A helical minibinder against a Lactobacillaceae thioesterase domain

A protein surface that mixes nonpolar and charged groups poses a double problem: a partner must cover the former without leaving the latter stripped of water and unpaired. The site considered here, on a thioesterase domain-containing protein from Lactobacillaceae, is of this kind. Its strands and loops present valine, phenylalanine, proline, leucine and tyrosine alongside several lysines.

The target sequence is: MNLLEELNIKIEHSTSQKTIISLKVSDVIKQPYGFVHGGINAVLAETAASIAANCVAPDGQIAIGASVNTNHLTPVSYGVLKAIAHPIHIGGSLQVWQVEIFQFPLHKLSSTSVVTTVFHAAPK

The starting binder, a helical protein of 63 residues, is: NLEEEVKEKFKSLSDEELAKIFGNEEKNRALAEYLEKNGLFELLMKFADDFWERREEYEKSQQ

Predicted complex (target, then binder):
Amino acid sequence: MNLLEELNIKIEHSTSQKTIISLKVSDVIKQPYGFVHGGINAVLAETAASIAANCVAPDGQIAIGASVNTNHLTPVSYGVLKAIAHPIHIGGSLQVWQVEIFQFPLHKLSSTSVVTTVFHAAPK
Amino acid sequence: NLEEEVKEKFKSLSDEELAKIFGNEEKNRALAEYLEKNGLFELLMKFADDFWERREEYEKSQQ
């Protein structure tokens, strides 16, 4: 069981131009005051960006995260977090992604991130 | 049954009425909690997704 399966992260759409993933808010991802831990925003952002990048990874390579910069804008305590990734730059070895996370059903912007991915040789 | 009652209720509401439900966090939280306890969380999310998609299309048409 990997982290995505354990958190029940769902892939709703996956192309290099737009990738959407979602996560139902549950108690296991909350910090002690009842809001989703800010680190979950970073996990979702890197995940969405990596999926998008892997849509354009050359044969024999995978995209992995190189950096994540996340701004936590509005706390979340219930519903669904929906992360939407768009490309800023798709280069031959390095890609940069804008990821916005919204809370549903309110459609409230929860966080915004910039994620850098790099291509790496796929594990054998 | 409750699932059919909820479906009928959401279908009967105008987009203005739905905006009051989805735009008010206290009411939305109470509704989400109630529907989740009754196994209808995904139904709520489906109606929310549909509503926000329509609202975004409408706002784009006004630009």
């Amino acid at each position: 069981m990997n982290l995505l399966e354990e958190l029940n992260i769902k892939i709703e759409h996956s192309t290099s131009q737009k990738t959407i993933i979602s996560l139902k808010v549950s108690d296991v991802i909350k910090q002690p005051y009842g809001f989703v831990h800010g680190g979950i925003n970073a996990v979702l952002a890197e995940t969405a960006a990596s999926i998008a990048a892997n849509c354009v990874a050359p044969d024999g390579q995978i995209a992995i995260g190189a950096s994540v910069n996340t701004n936590h804008l509005t706390p979340v305590s219930y519903g669904v977090l929906k992360a939407i990734a768009h490309p800023i730059h798709i280069g031959g070895s390095l890609q940069v992604w804008q990821v916005e996370i919204f809370q549903f059903p309110l459609h409230k912007l929860s966080s915004t991130s910039v994620v850098t991915t790099v291509f790496h040789a796929a594990p054998k | 049954n409750l699932e059919e009652e909820v479906k009928e209720k959401f279908k009967s509401l105008s987009d203005e009425e739905l905006a009051k439900i989805f735009g008010n966090e206290e009411k939305n939280r109470a509704l989400a909690e109630y529907l989740e306890k009754n196994g209808l969380f995904e139904l709520l999310m489906k109606f929310a997704d549909d509503f926000w998609e329509r609202r975004e299309e409408y706002e784009k048409s006004q630009q």

All structures and effects on binding are a model's predictions, presumably reasonable but not measured. Each variant is compared with the template, the best design up to that point.

In the first variant, M45E, the replacement falls on a methionine in binder helix 4 that lies against target V80, F104 and P105. If it is made, the binder is predicted to bind less well. The variant cannot be placed reliably on the target, so its contacts are unknown. Lost nonpolar contact may be the cost, at least in this template.

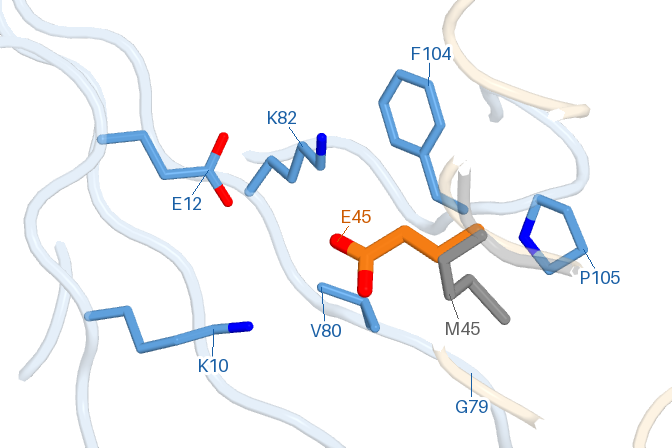
M45E, with the old side chain gray, the new one orange and target residues, including V80, F104 and P105, blue. In every panel, a dashed line is a polar contact in that particular model; the text follows the consensus of the predictions, so the two can differ.

W52M replaces a helix 4 tryptophan that touches target F104, L106 and H107 and hydrogen-bonds to the backbone of P105. In this variant, predicted recognition is poorer than in the template. No dependable binding mode emerges. Methionine has neither the broad ring nor the NH donor of tryptophan, and either loss could matter.

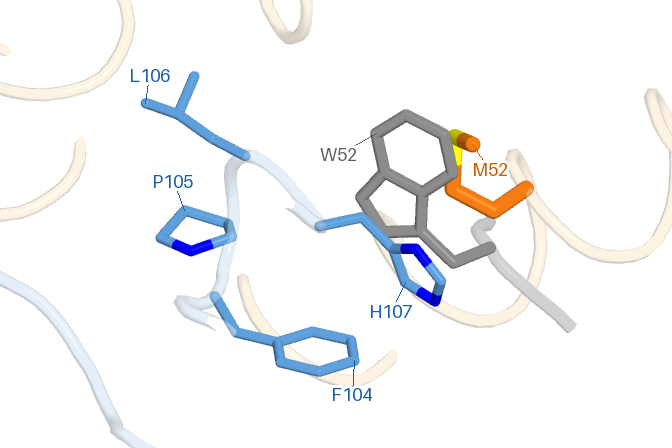
W52M beside target F104, P105, L106 and H107.

A32M lengthens a helix 3 alanine that rests on target Y78. The computed result is essentially no change from the template. Methionine reaches target G79 as well as Y78, but binder F41 loses contact with G79, and binder E25 loses its salt bridge to target K108. Gains and losses may cancel.

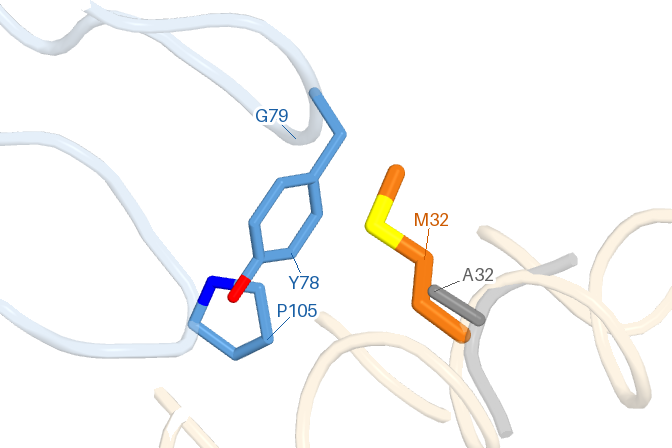
A32M with target Y78, G79 and P105.

R29E reverses the charge of a helix 3 arginine that hydrogen-bonds to target S77 and lies against Y78. Once it is introduced, the modelled interaction persists about unaltered. Glutamate keeps the Y78 contact, and binder E56 settles against target H107. The hydrogen bond to S77 is lost, which suggests that it is dispensable here.

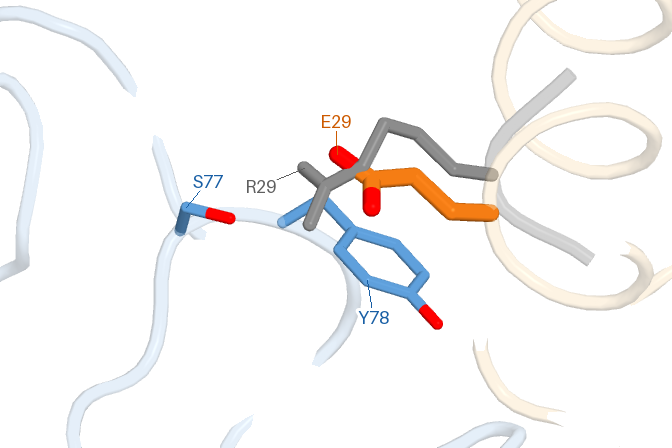
R29E with target S77 and Y78.

G23A adds a methyl group at a helix 2 position with no lasting target contact. With this replacement, the binder is expected to bind about equally well. Alanine only grazes target L106, probably too lightly to matter.

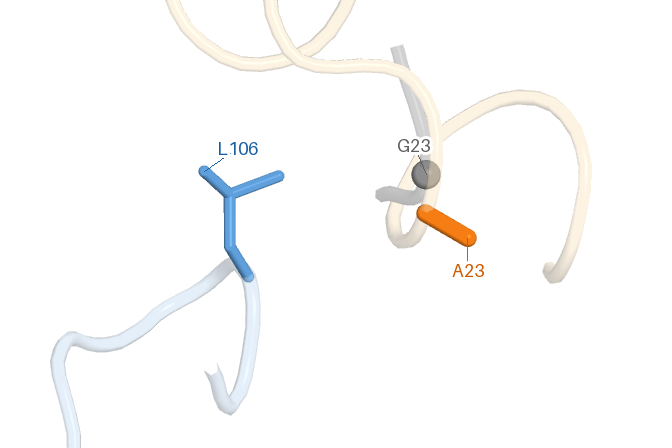
G23A near target L106.

E36K puts a positive charge in place of a helix 3 glutamate paired with target K24. Predicted recognition in this variant roughly equals that of the template. The new lysine just brushes target V25, while binder E42 takes up a salt bridge with K24 and binder N28 gains a hydrogen bond to the backbone of target P105. These adjustments may make up for the broken pair.

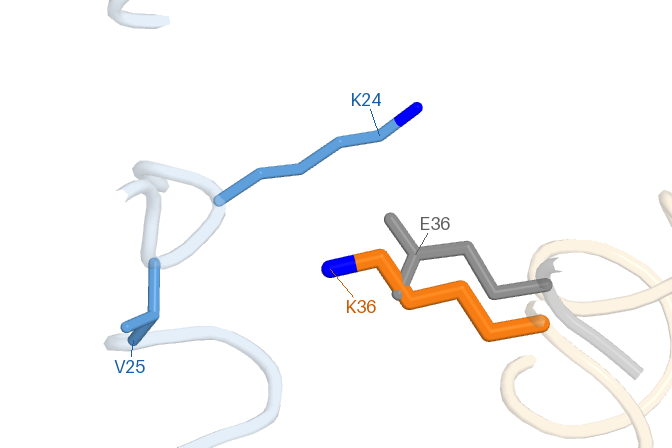
E36K with target K24 and V25.

N28S shortens a helix 3 asparagine that hydrogen-bonds to target Y78 and touches P105 and L106. The prediction is an improvement, and this variant becomes the template. Serine keeps the hydrogen bond and gives up the other contacts, and the salt bridge from binder E25 to target K108 also disappears. The smaller residue may fit more easily between the target loops, although the contacts alone do not explain the gain.

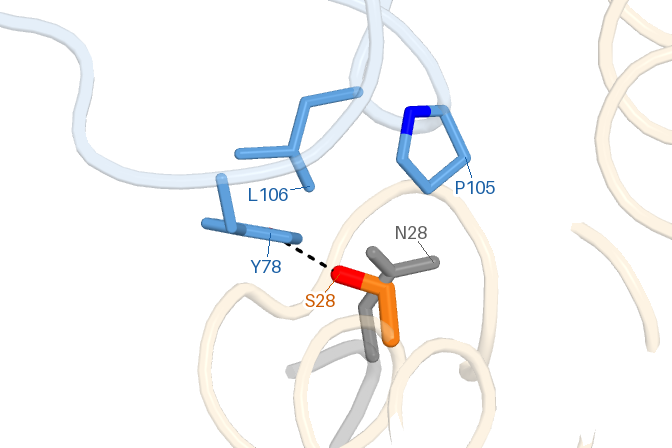
N28S among target Y78, P105 and L106.

M45I places a branched side chain in helix 4, where methionine now touches target V80 and F104. Once it is introduced, the predicted interaction strengthens, and the replacement is carried forward with N28S. Isoleucine touches the same residues. Being less flexible, it may lose less conformational freedom on binding.

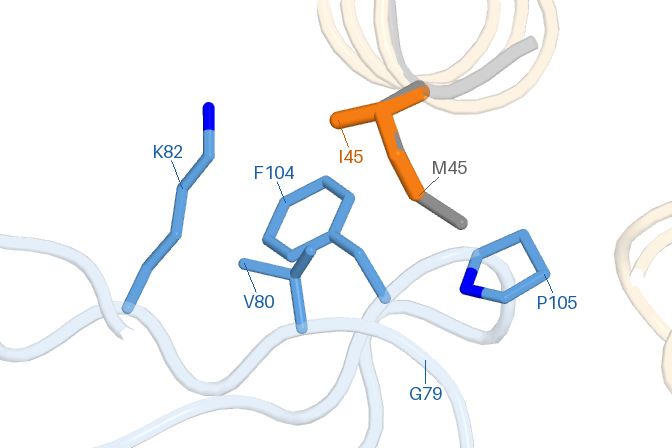
M45I with target residues including V80, F104 and P105.

E25W replaces a helix 3 glutamate that, in this template, lies against target Y78 and L106. If it is made, the binder is predicted to bind far worse. Tryptophan retains contact with Y78 but not with L106. Its rigid ring may suit this space poorly, though the lost contact hardly accounts for so large a decline.

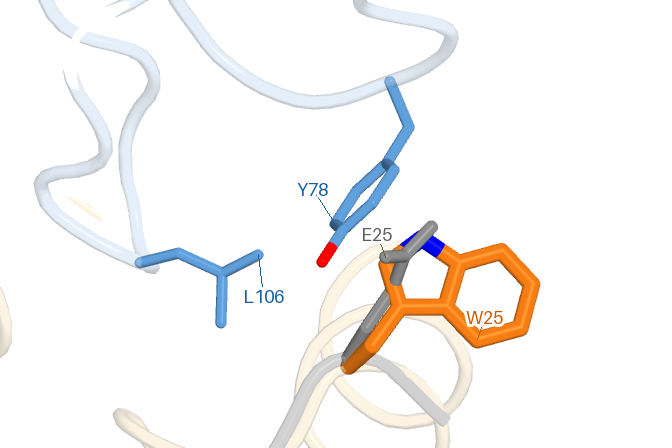
E25W with target Y78 and L106.

I45E puts a carboxylate where the helix 4 isoleucine meets target V80 and F104. In this variant, computed recognition is about equal to that of the template, which keeps isoleucine. Glutamate touches V80 and forms a salt bridge with target K10, though it also approaches the like charge of target E12. Binder S28 and L44 gain contact with target P105, and together the gains may offset the loss of the F104 contact. Since glutamate here was unfavorable in the starting design, its effect appears to depend on the rest of the binder, which now includes S28.

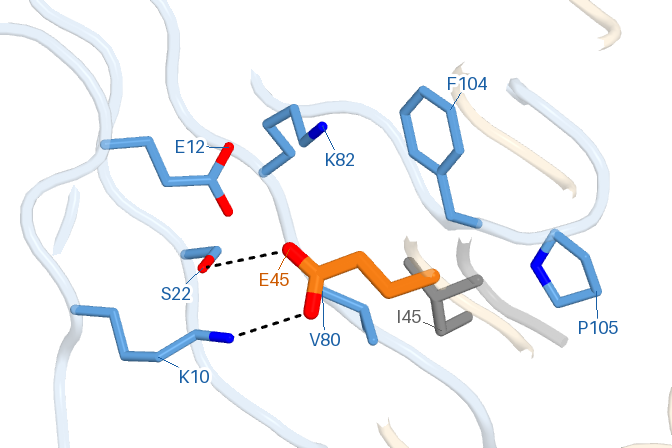
I45E with target residues including K10, E12, V80 and F104.

S28Y enlarges the helix 3 serine that hydrogen-bonds to target Y78. The prediction is a large regression from the template, and the complex has no well-defined arrangement. Crowding is a likely cause, consistent with the advantage of serine over asparagine.

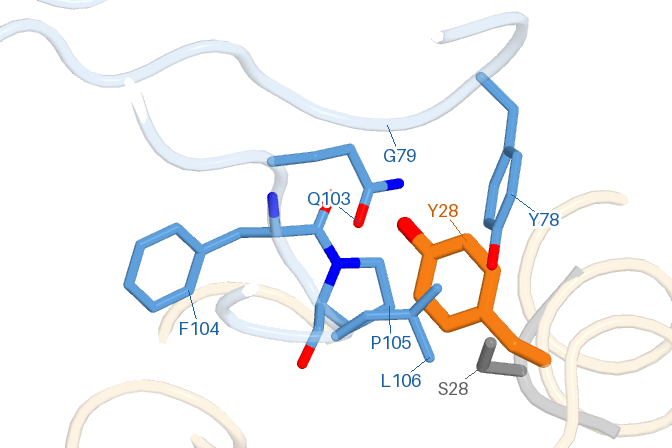
S28Y laid onto the template's pose, with target residues including Y78, P105 and L106.

R29N substitutes a short amide for the helix 3 arginine that contacts target S77 and Y78. Once it is introduced, the modelled interaction weakens greatly, and the binder's position becomes uncertain. Because glutamate was tolerated in an earlier template, loss of positive charge is an unlikely explanation. Asparagine may be too short to lie along Y78, and it is also less favorable in a helix than either arginine or glutamate.

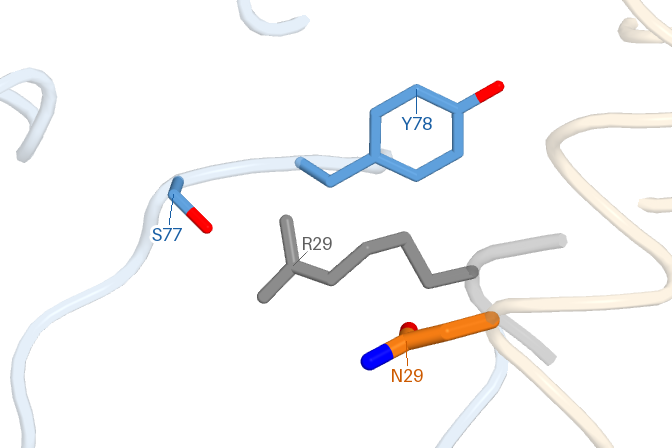
R29N with target S77 and Y78.

F22D replaces the helix 2 phenylalanine that rests on target P105. With this replacement, the binder is expected to bind far worse. No trustworthy geometry is obtained. Aromatic rings pair well with proline, whereas a small, strongly hydrated carboxylate would cover it poorly and might also unsettle the binder's own fold.

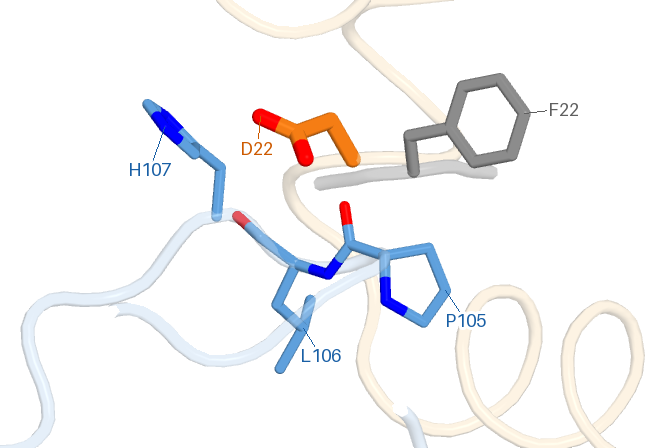
F22D near target P105, L106 and H107.

F41L exchanges a helix 4 phenylalanine, in contact with target K24, G79 and V80, for a smaller aliphatic residue. In this variant, predicted recognition improves, and the replacement joins N28S and M45I in the template. Leucine stays against K24 and V80 but leaves G79, while binder I45 now reaches target P105. Reduced bulk may let helix 4 seat more closely.

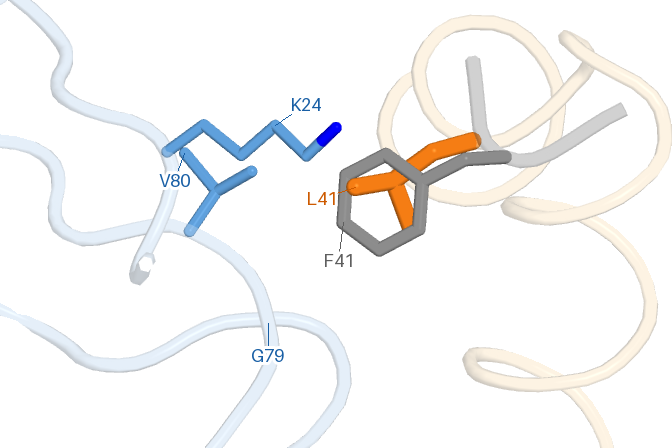
F41L with target K24, G79 and V80.

D49I replaces a helix 4 aspartate that forms a salt bridge with target K82 and touches F104. The computed result is a large regression. The binder shifts on the target, isoleucine finds no stable partner, and binder F22 parts from target P105. The charge pair probably helps to hold the binder in register.

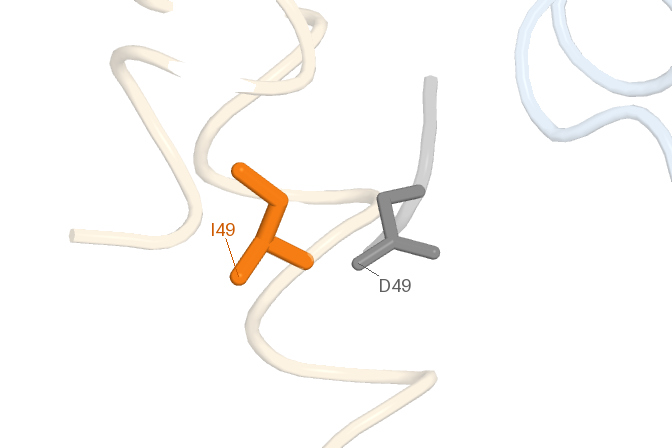
D49I, with the template binder laid onto the variant's pose and no target residue near enough to draw.

L13M alters a binder loop residue that makes no persistent contact with the target. Once it is introduced, the predicted interaction stays much the same. Methionine likewise makes no steady contact, which presumably explains the indifference.

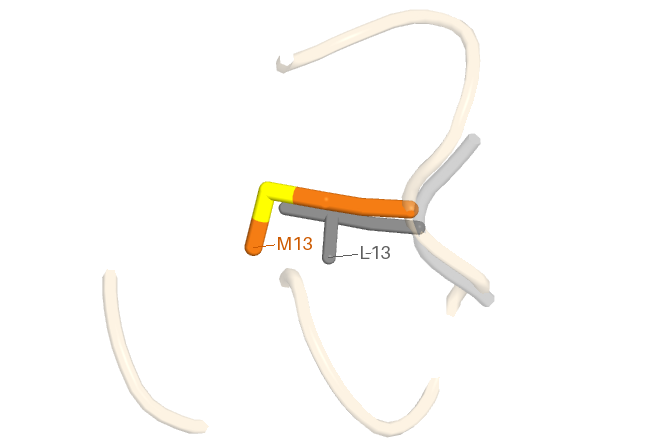
L13M, with no target residue close enough to show.

K60A trims a lysine near the end of helix 4, also without a regular partner on the target. If it is made, the binder is predicted to bind about equally well. Alanine does not engage the target either, so the charge here appears to contribute little.

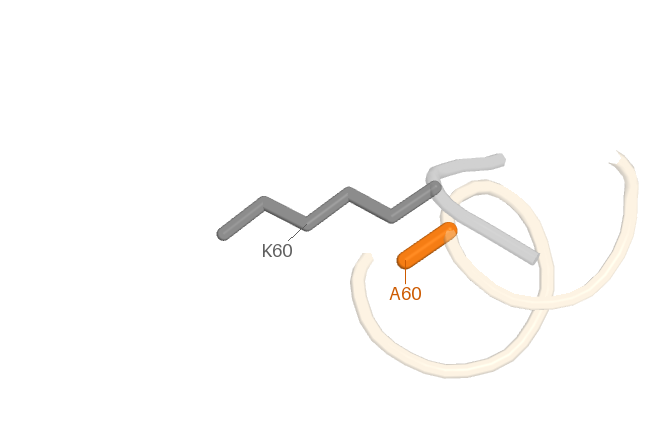
K60A, with no target residue within drawing range.

The best design overall carries N28S, F41L and M45I. It is predicted to bind far better than the starting binder, and its interface is modelled with confidence.

Its sequence is: NLEEEVKEKFKSLSDEELAKIFGNEEKSRALAEYLEKNGLLELLIKFADDFWERREEYEKSQQ

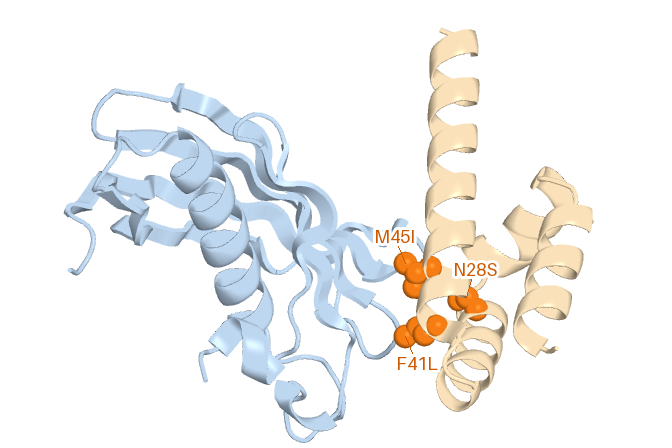
The final complex, with the target pale blue, the binder pale orange and the side chains changed by N28S, F41L and M45I as orange spheres.

The predictions favor a binder that covers the target's nonpolar patch with side chains of matching size. Medium aliphatic residues suit binder positions 41 and 45, with leucine against target K24 and V80 and isoleucine against V80, F104 and P105. Aromatic residues are favored at binder position 22, where phenylalanine meets P105, and at 52, where tryptophan touches L106 and H107 and hydrogen-bonds to the P105 backbone. Around target Y78, the preference is for a small hydrogen-bonding residue at binder position 28, a long, helix-compatible one of either charge at 29, and glutamate over tryptophan at 25.

Among the charge pairs, binder D49 with target K82 appears worth preserving, whereas binder E36 with target K24 seems replaceable. Binder positions 13, 23, 32 and 60 tolerate the replacements tried, without predicted benefit. The predictions argue against large rings at binder positions 25 and 28, asparagine at 29, a nonpolar residue in place of D49, and loss of the aromatic side chains at 22 and 52. A carboxylate at 45 is at best tolerated, and only in some surroundings.